How does a protein get a grip on a surface that mixes greasy side chains with charged ones? The site here, on an acyl carrier protein from a Saprospiraceae bacterium, is mostly helical, with aromatic and methionine side chains among acidic residues and a lysine. A binder has to cover the nonpolar parts while leaving the charges access to water or a partner. Ours is a nanobody of 122 residues. Every structure and outcome below is computed rather than measured.

The target: MKTHILQYLSYILGRPAQQIYSSDSLENDLQLDSIDRMDLIFKLENMFGVELSADEIEKVNTVDDLCFAFEHSHSLLTH

The starting nanobody: QVQLVESGGGVVQAGGSLRLSCAASGSISSNAVMAWYRQAPGNVRRLVAAIRSASGRTNYEDSVRGRFTISRDNAENTVSLQMNSLKPEDTAIYYCNVFYFDPSTGGPYESWGQGTQVTVSS

Modelled complex:
């Protein structure tokens, strides 16, 4: 799951996945504003067949937060 | 490969309405996301609205929420954007987009229309 998230971030940012770090802020380090973040999350929700709640989305600030939100949501669906 | 053709753009006075339509030719994955983006002069292309083909779930940029409605007709293989209460700030080239992860390549597939100009005069 994290690999697919990094691949998609690499795609939209036009940089190698190895230059995208877990601690990177989506807004400040990757320069994805609120519109870009909602677009990103919507595409990932579609990829993984999940829907994040507003509370879960609000907690997503870094690449690591993004991966955690989707890994947690996906785990709930498979158990 | 999916080809997208937009129609419905034009010039309209502030407060007016337009309906954009996008016809897709070719096979579209049932798991596709179809969307409208716009690019105003001097700016980057930004999401306006998106719809998941399978569930019909929608996503709207905040400045258009309540004024614009994205819809899809699966039988006609089209996506539409109803734009009401138009403002000069809505002036842009509007692009139709389809996006999905292609299992045959293991990566993203994305296709864009050529764009249609929307101009809102005050």
């Amino acid at each position: 799951m994290k690999t697919h998230i990094l691949q998609y971030l690499s795609y939209i940012l036009g940089r190698p996945a190895q230059q995208i770090y877990s601690s990177d802020s989506l807004e400040n380090d990757l320069q994805l504003d609120s519109i870009d973040r909602m677009d990103l999350i919507f595409k990932l929700e579609n990829m993984f067949g999940v829907e994040l709640s507003a509370d879960e989305i609000e907690k997503v600030n870094t690449v690591d937060d993004l991966c955690f939100a989707f890994e947690h949501s996906h785990s709930l669906l498979t158990h | 490969q999916v080809q997208l053709v937009e129609s419905g753009g034009g010039v309209v006075q502030a407060g007016g309405s337009l309906r954009l339509s996008c016809a897709a030719s070719g096979s579209i994955s049932s798991n596709a996301v179809m969307a409208w983006y716009r690019q105003a002069p001097g700016n980057v292309r930004r999401l306006v609205a998106a719809i998941r083909s399978a569930s019909g779930r929608t996503n709207y940029e905040d400045s258009v929420r309540g004024r614009f409605t994205i819809s899809r007709d699966n039988a006609e293989n089209t996506v539409s954007l109803q734009m009401n209460s138009l403002k000069p700030e809505d002036t842009a080239i509007y692009y139709c987009n389809v996006f999905y992860f292609d299992p045959s390549t293991g990566g993203p597939y994305e296709s864009w229309g050529q764009g249609t100009q929307v101009t809102v005069s005050s």

Numbering is sequential along each chain, with no antibody scheme applied. In the starting model, CDR1 and CDR2 gather around the target's F42 and N46, while CDR3 lies against its Y8, Y11, K43 and M47. The framework joins in: the binder's Y37 hydrogen-bonds to the target's D39 and K43, and its R46 forms salt bridges with the target's D33 and D36. Each variant is built on the current lead and compared with it. Changes always refer to the binder.

With V33→I + G107→L, predicted binding improves. In CDR1, isoleucine lies against the target's F42, K43 and N46 as valine did, with an extra carbon that may fill the space better. Position 107, in CDR3, makes no steady contact before or after. The binder's R52 also gains a salt bridge to the target's E45. Neither change can take the credit alone, and both go into the new lead.

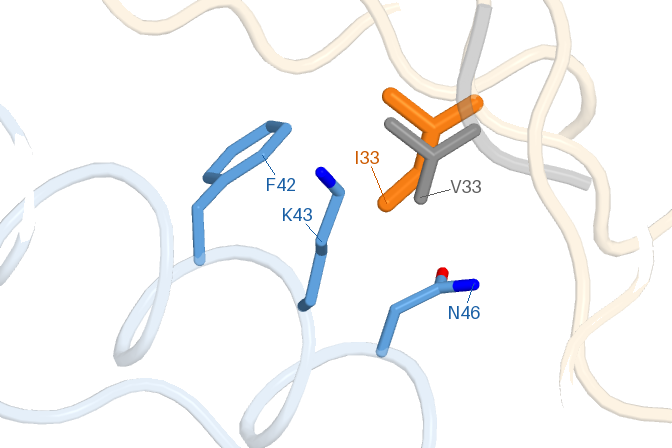
V33→I beside the target's F42, K43 and N46, with the old side chain in gray, the new one in orange and target residues in blue. Throughout, dashed lines are the polar contacts of just the one model drawn; the text follows the consensus of the predictions, so the two can differ.

Assuming the binder acquires I33→L, the complex is expected to be less stable. Leucine touches the same target residues, but the binder's R52 loses its contact with the target's F42, and new contacts from the binder's L47 and E110 apparently fail to compensate. Leucine branches one carbon farther from the backbone than isoleucine, so shape is the likely issue. I33 stays.

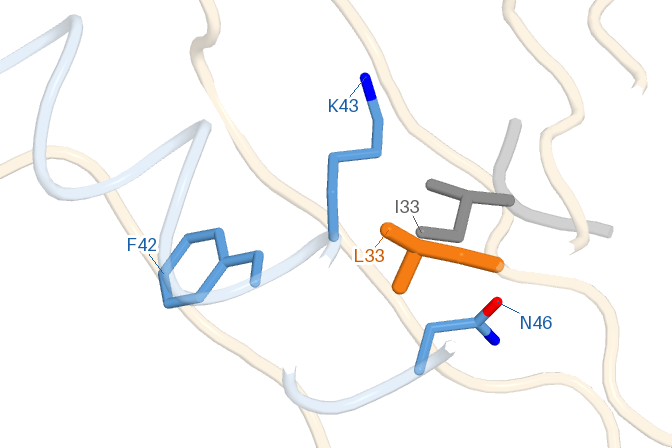
I33→L with the target's F42, K43 and N46.

Once F101→I is introduced, the nanobody becomes a weaker binder in the model. This CDR3 phenylalanine rests on the target's Y8 and M47, whereas isoleucine reaches only M47. The binder's E110 picks up a salt bridge to the target's K43, but a broad, flat ring against the tyrosine seems to be worth more. The lead keeps F101.

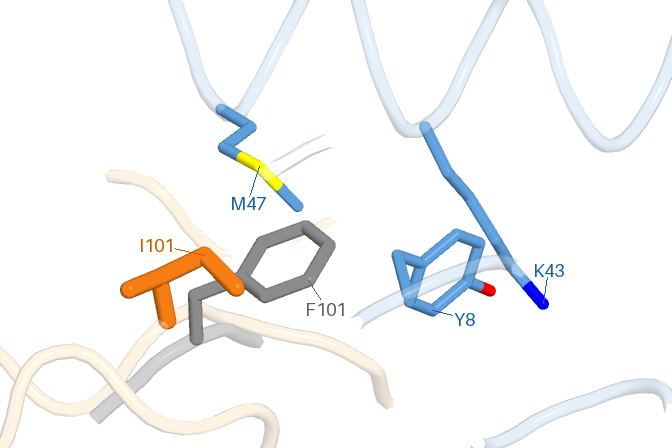
F101→I with the target's Y8, K43 and M47.

If I33→L + F99→W were made, binding would probably be compromised. Tryptophan keeps this CDR3 position's contacts with the target's Y8 and K43 and adds M47. However, L33 no longer touches the target's N46, and the binder's F101 comes off Y8, perhaps crowded by the larger ring. Since I33→L was already unfavorable alone, the tryptophan's own effect is unclear. Both are dropped.

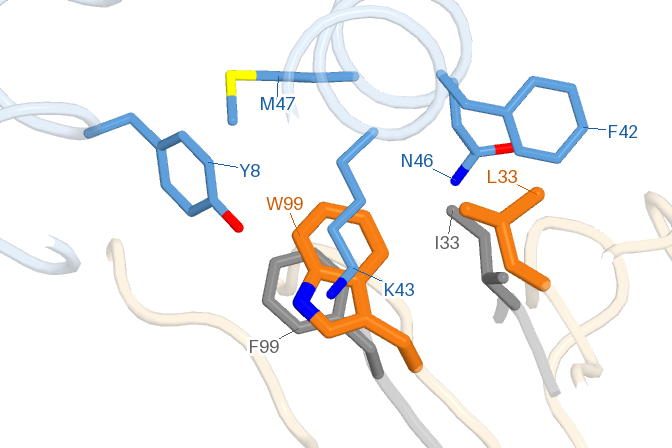
I33→L + F99→W with the target's Y8, F42, K43, N46 and M47.

Given R52→M, the model expects greatly improved binding. In CDR2, arginine lay against the target's F42, E45 and N46 and formed a salt bridge with E45. Methionine gives up the bridge, keeps the packing and also reaches the target's L77. Partly burying a charge is costly, so a flexible, nonpolar chain may suit this spot beside F42 better, particularly with the binder's R57 available to pair with E45. M52 joins the lead.

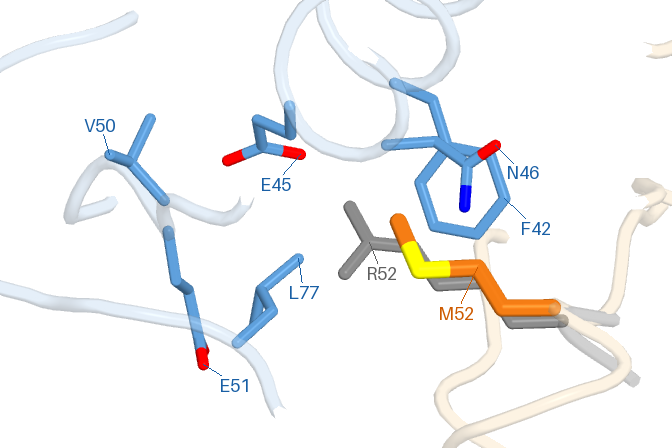
R52→M with the target's F42, E45, N46, V50, E51 and L77.

With I33→V + E110→W, computed binding weakens sharply. Valine preserves the contacts at position 33. In CDR3, tryptophan leans on the target's Y11 but loses the hydrogen bond that glutamate made to it. Trading that bond for bulk is a plausible cause, although this pair does not separate the two changes. The lead is unchanged.

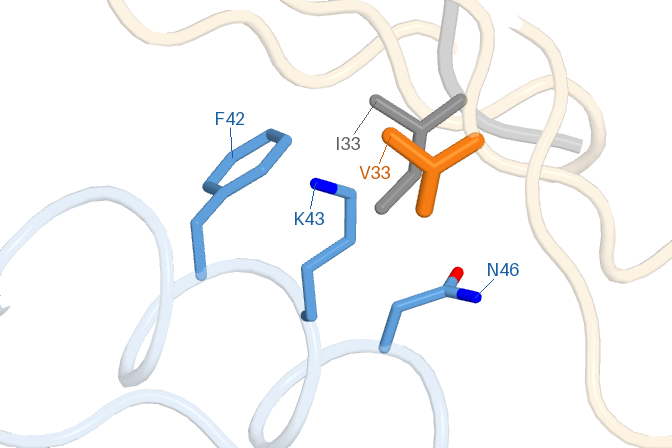
I33→V with the target's F42, K43 and N46.

Assuming the binder takes on I33→V + A54→R, the complex should be about as stable as before. Valine again meets the target's F42, K43 and N46, while position 54 in CDR2 has no lasting contact as either residue. Unless the arginine masks a loss, valine is an acceptable substitute, which points to E110→W as the trouble in the previous variant. Neither change is kept.

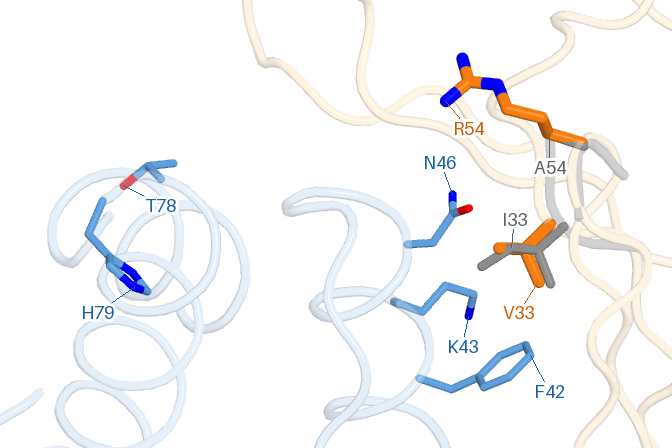
I33→V + A54→R with the target's F42, K43, N46, T78 and H79.

Once R57→G + F101→L are in place, the nanobody is predicted to be a much weaker binder. R57, in CDR2, lay against the target's F42 and E51 and formed salt bridges with E45 and E51; glycine merely grazes F42. Leucine at 101 holds on to the target's Y8 and M47 but lets go of K43, which F101 touches in the current lead. Either loss could matter, and both changes are discarded.

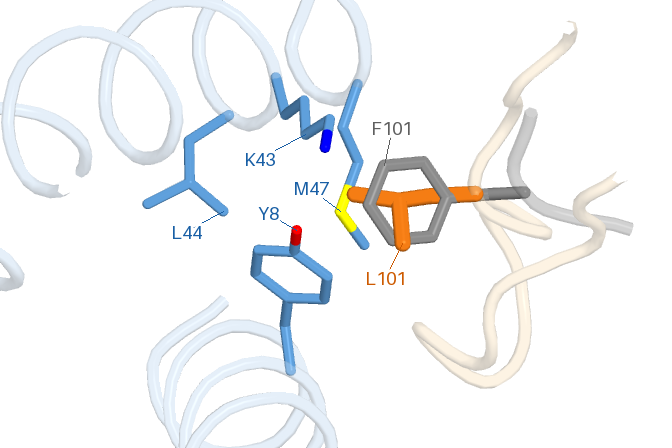
F101→L with the target's Y8, K43, L44 and M47.

If F99→L + T105→S were made, binding would likely be improved. Leucine covers the target's Y8 and K43 as phenylalanine did, and more of CDR3 settles onto the target. Where T105 had no steady contact, S105 makes backbone hydrogen bonds with the target's H4 and Q7. The binder's G106 adds another to Q7, and its L107 now rests against that glutamine. Smaller side chains may let the loop sit closer, though we cannot tell which change is responsible. Both are carried forward.

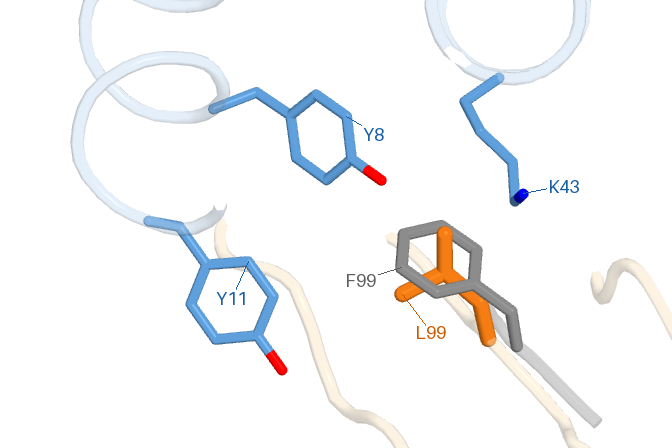
F99→L with the target's Y8, Y11 and K43.

Given F101→S, the model anticipates diminished binding. The ring spanned the target's Y8, K43 and M47, while serine only brushes M47. The binder's S105, G106 and L107 also lose their hold on the target's Q7. This suggests that F101 both covers a nonpolar patch and props up the rest of the loop, so it stays.

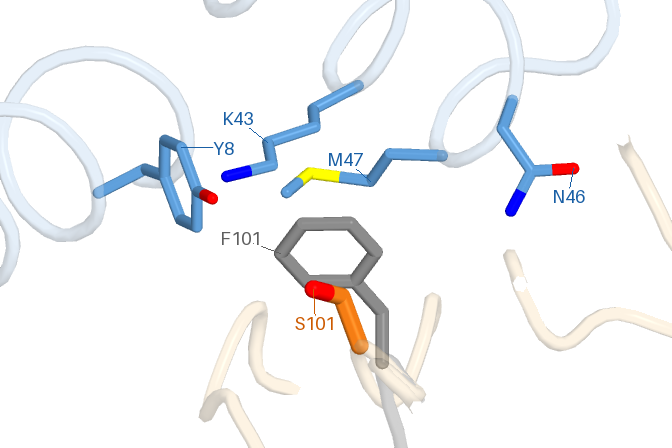
F101→S with the target's Y8, K43, N46 and M47.

With G106→N + P108→V, modelled binding weakens. Asparagine hydrogen-bonds to the target's H4 and touches Q7, but glycine's backbone bond to Q7 is gone. Valine meets the target's Y8 and Y11 just as proline did, yet the binder's F101 slips off Y8 and K43. Glycine allows unusual backbone angles and proline restricts them, so replacing both may reshape CDR3. The lead keeps the originals.

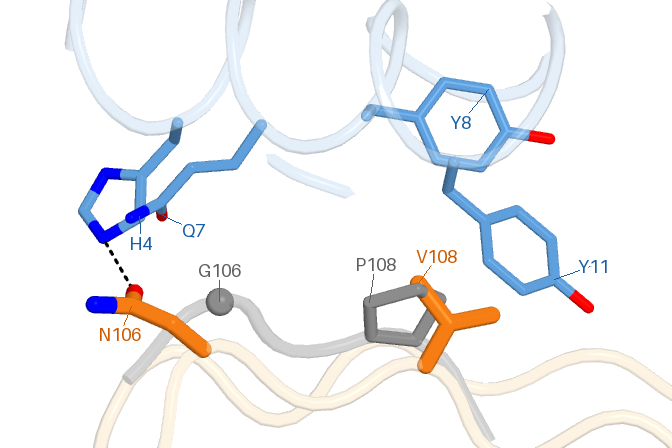
G106→N + P108→V with the target's H4, Q7, Y8 and Y11.

Assuming the binder acquires Y109→F, the predicted complex is about as stable as before. Neither ring at this CDR3 position makes steady contact with the target, so removing the hydroxyl presumably costs little. Y109 remains.

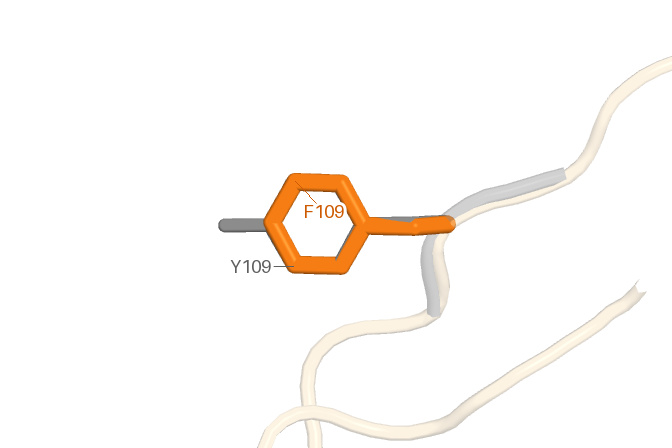
Y109→F, with no target residue close enough to be drawn.

Once L99→R + E110→V are introduced, the model describes a far weaker binder in a different pose. Position 99 leaves the target's Y8 and K43 for M38, F42 and a salt bridge with E45. Position 110 loses its hydrogen bond to the target's Y11 and lands on the target's A54. A positive charge beside K43 and the missing bond could each unsettle the original arrangement. Neither change is adopted.

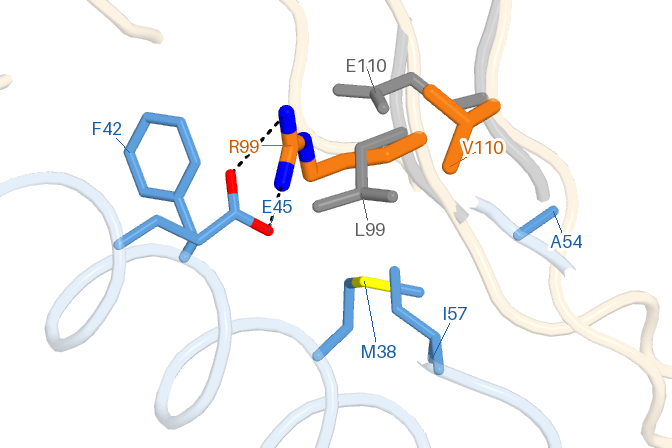
L99→R + E110→V, with the old binder laid onto the new pose, beside the target's M38, F42, E45, A54 and I57.

If N59→I + S104→Y were made, binding would probably be little affected. In CDR2, isoleucine keeps asparagine's contact with the target's F42 and adds M38. In CDR3, tyrosine only skims the target's H4, as serine did. The contacts do not explain why the extra packing brings no clear gain. The lead stands.

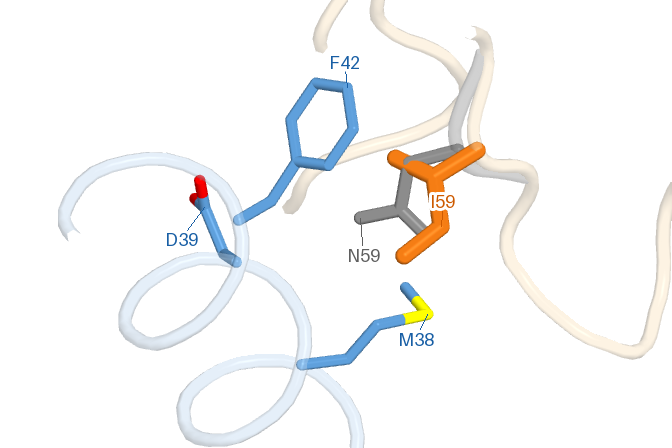
N59→I with the target's M38, D39 and F42.

Given I33→N + L107→S, the model expects severely diminished binding. Asparagine retains the target's F42 but loses K43 and N46, and serine gives up leucine's contact with Q7. The pose shifts, pulling the binder's N31 and M52 away from the target's N46. A polar amide is probably a poor fit where position 33 covers F42, though the serine may share the blame. Both are set aside.

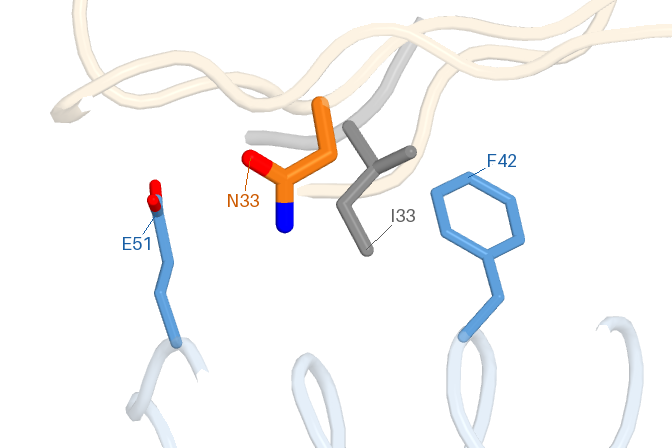
I33→N, with the old binder laid onto the new pose, beside the target's F42 and E51.

With I51→A, predicted binding holds roughly steady. This CDR2 residue hardly touches the target's F42 in either form, so its side chain seems to contribute little to the interface. The lead keeps I51.

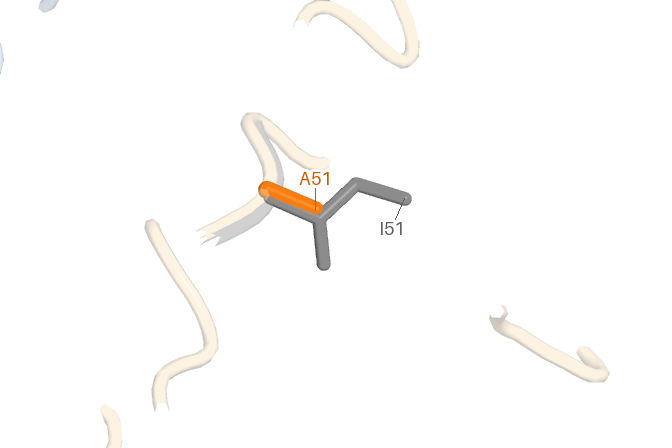
I51→A, with no target residue close enough to be drawn.

Assuming the binder receives F101→N + L107→M, the complex is computed to be less stable. Asparagine keeps only the target's M47, and methionine makes no steady contact where leucine met Q7. The backbone hydrogen bonds from the binder's S105 and G106 disappear too. The resemblance to F101→S suggests that losing the ring is at least part of the cause. Neither change is kept.

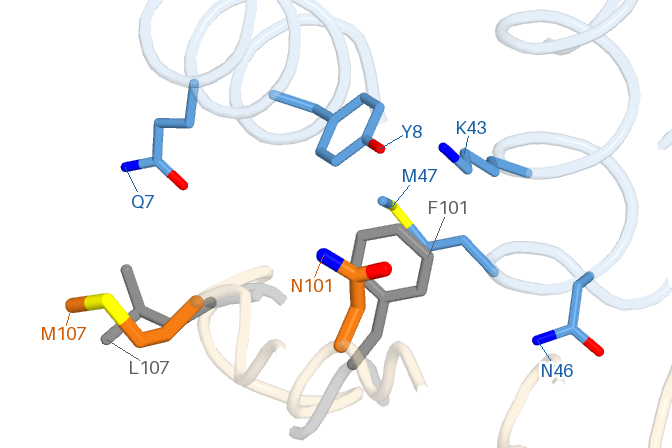
F101→N + L107→M with the target's Q7, Y8, K43, N46 and M47.

The best design overall therefore carries V33→I + R52→M + F99→L + T105→S + G107→L. It is predicted to bind far better than the starting nanobody, and its interface is modelled with confidence.

Its sequence: QVQLVESGGGVVQAGGSLRLSCAASGSISSNAIMAWYRQAPGNVRRLVAAIMSASGRTNYEDSVRGRFTISRDNAENTVSLQMNSLKPEDTAIYYCNVLYFDPSSGLPYESWGQGTQVTVSS

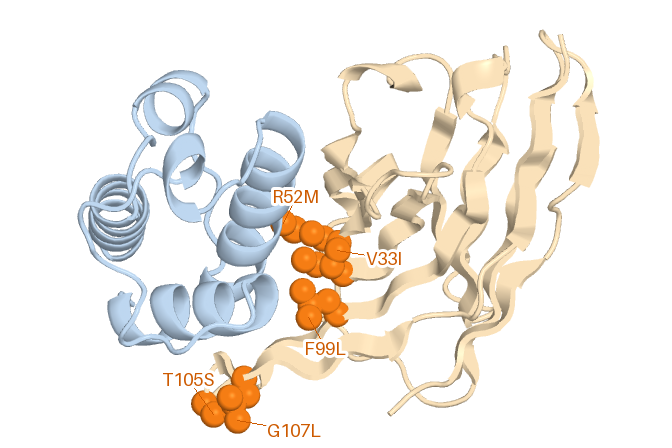
The final complex, with the target in pale blue, the binder in pale orange and the side chains that differ from the start as orange spheres.

So what does this target want? Around its F42 and N46, the predictions favor nonpolar side chains of the right shape: isoleucine or perhaps valine at binder position 33, both branched close to the backbone, and methionine at 52, the clearest single gain. Over its Y8, K43 and M47, they favor phenylalanine at 101, with leucine beside it at 99. They also favor a CDR3 whose backbone can reach the target's H4 and Q7, as it does with S105, G106, L107 and P108.

Polar partners appear worth keeping around these patches: the binder's R57 for the target's E45 and E51, and its E110 for Y11, although both were only changed in pairs. The binder's N31, Y37 and R46 also make polar contacts but were never varied, while positions 51, 54, 59, 104 and 109 tolerated the changes tried.

The predictions argue against leucine at 33 and against giving up the ring at 101. Less directly, they warn against a polar residue at 33, a positive charge at 99, a nonpolar residue at 110, and removing the loop's glycine and proline together.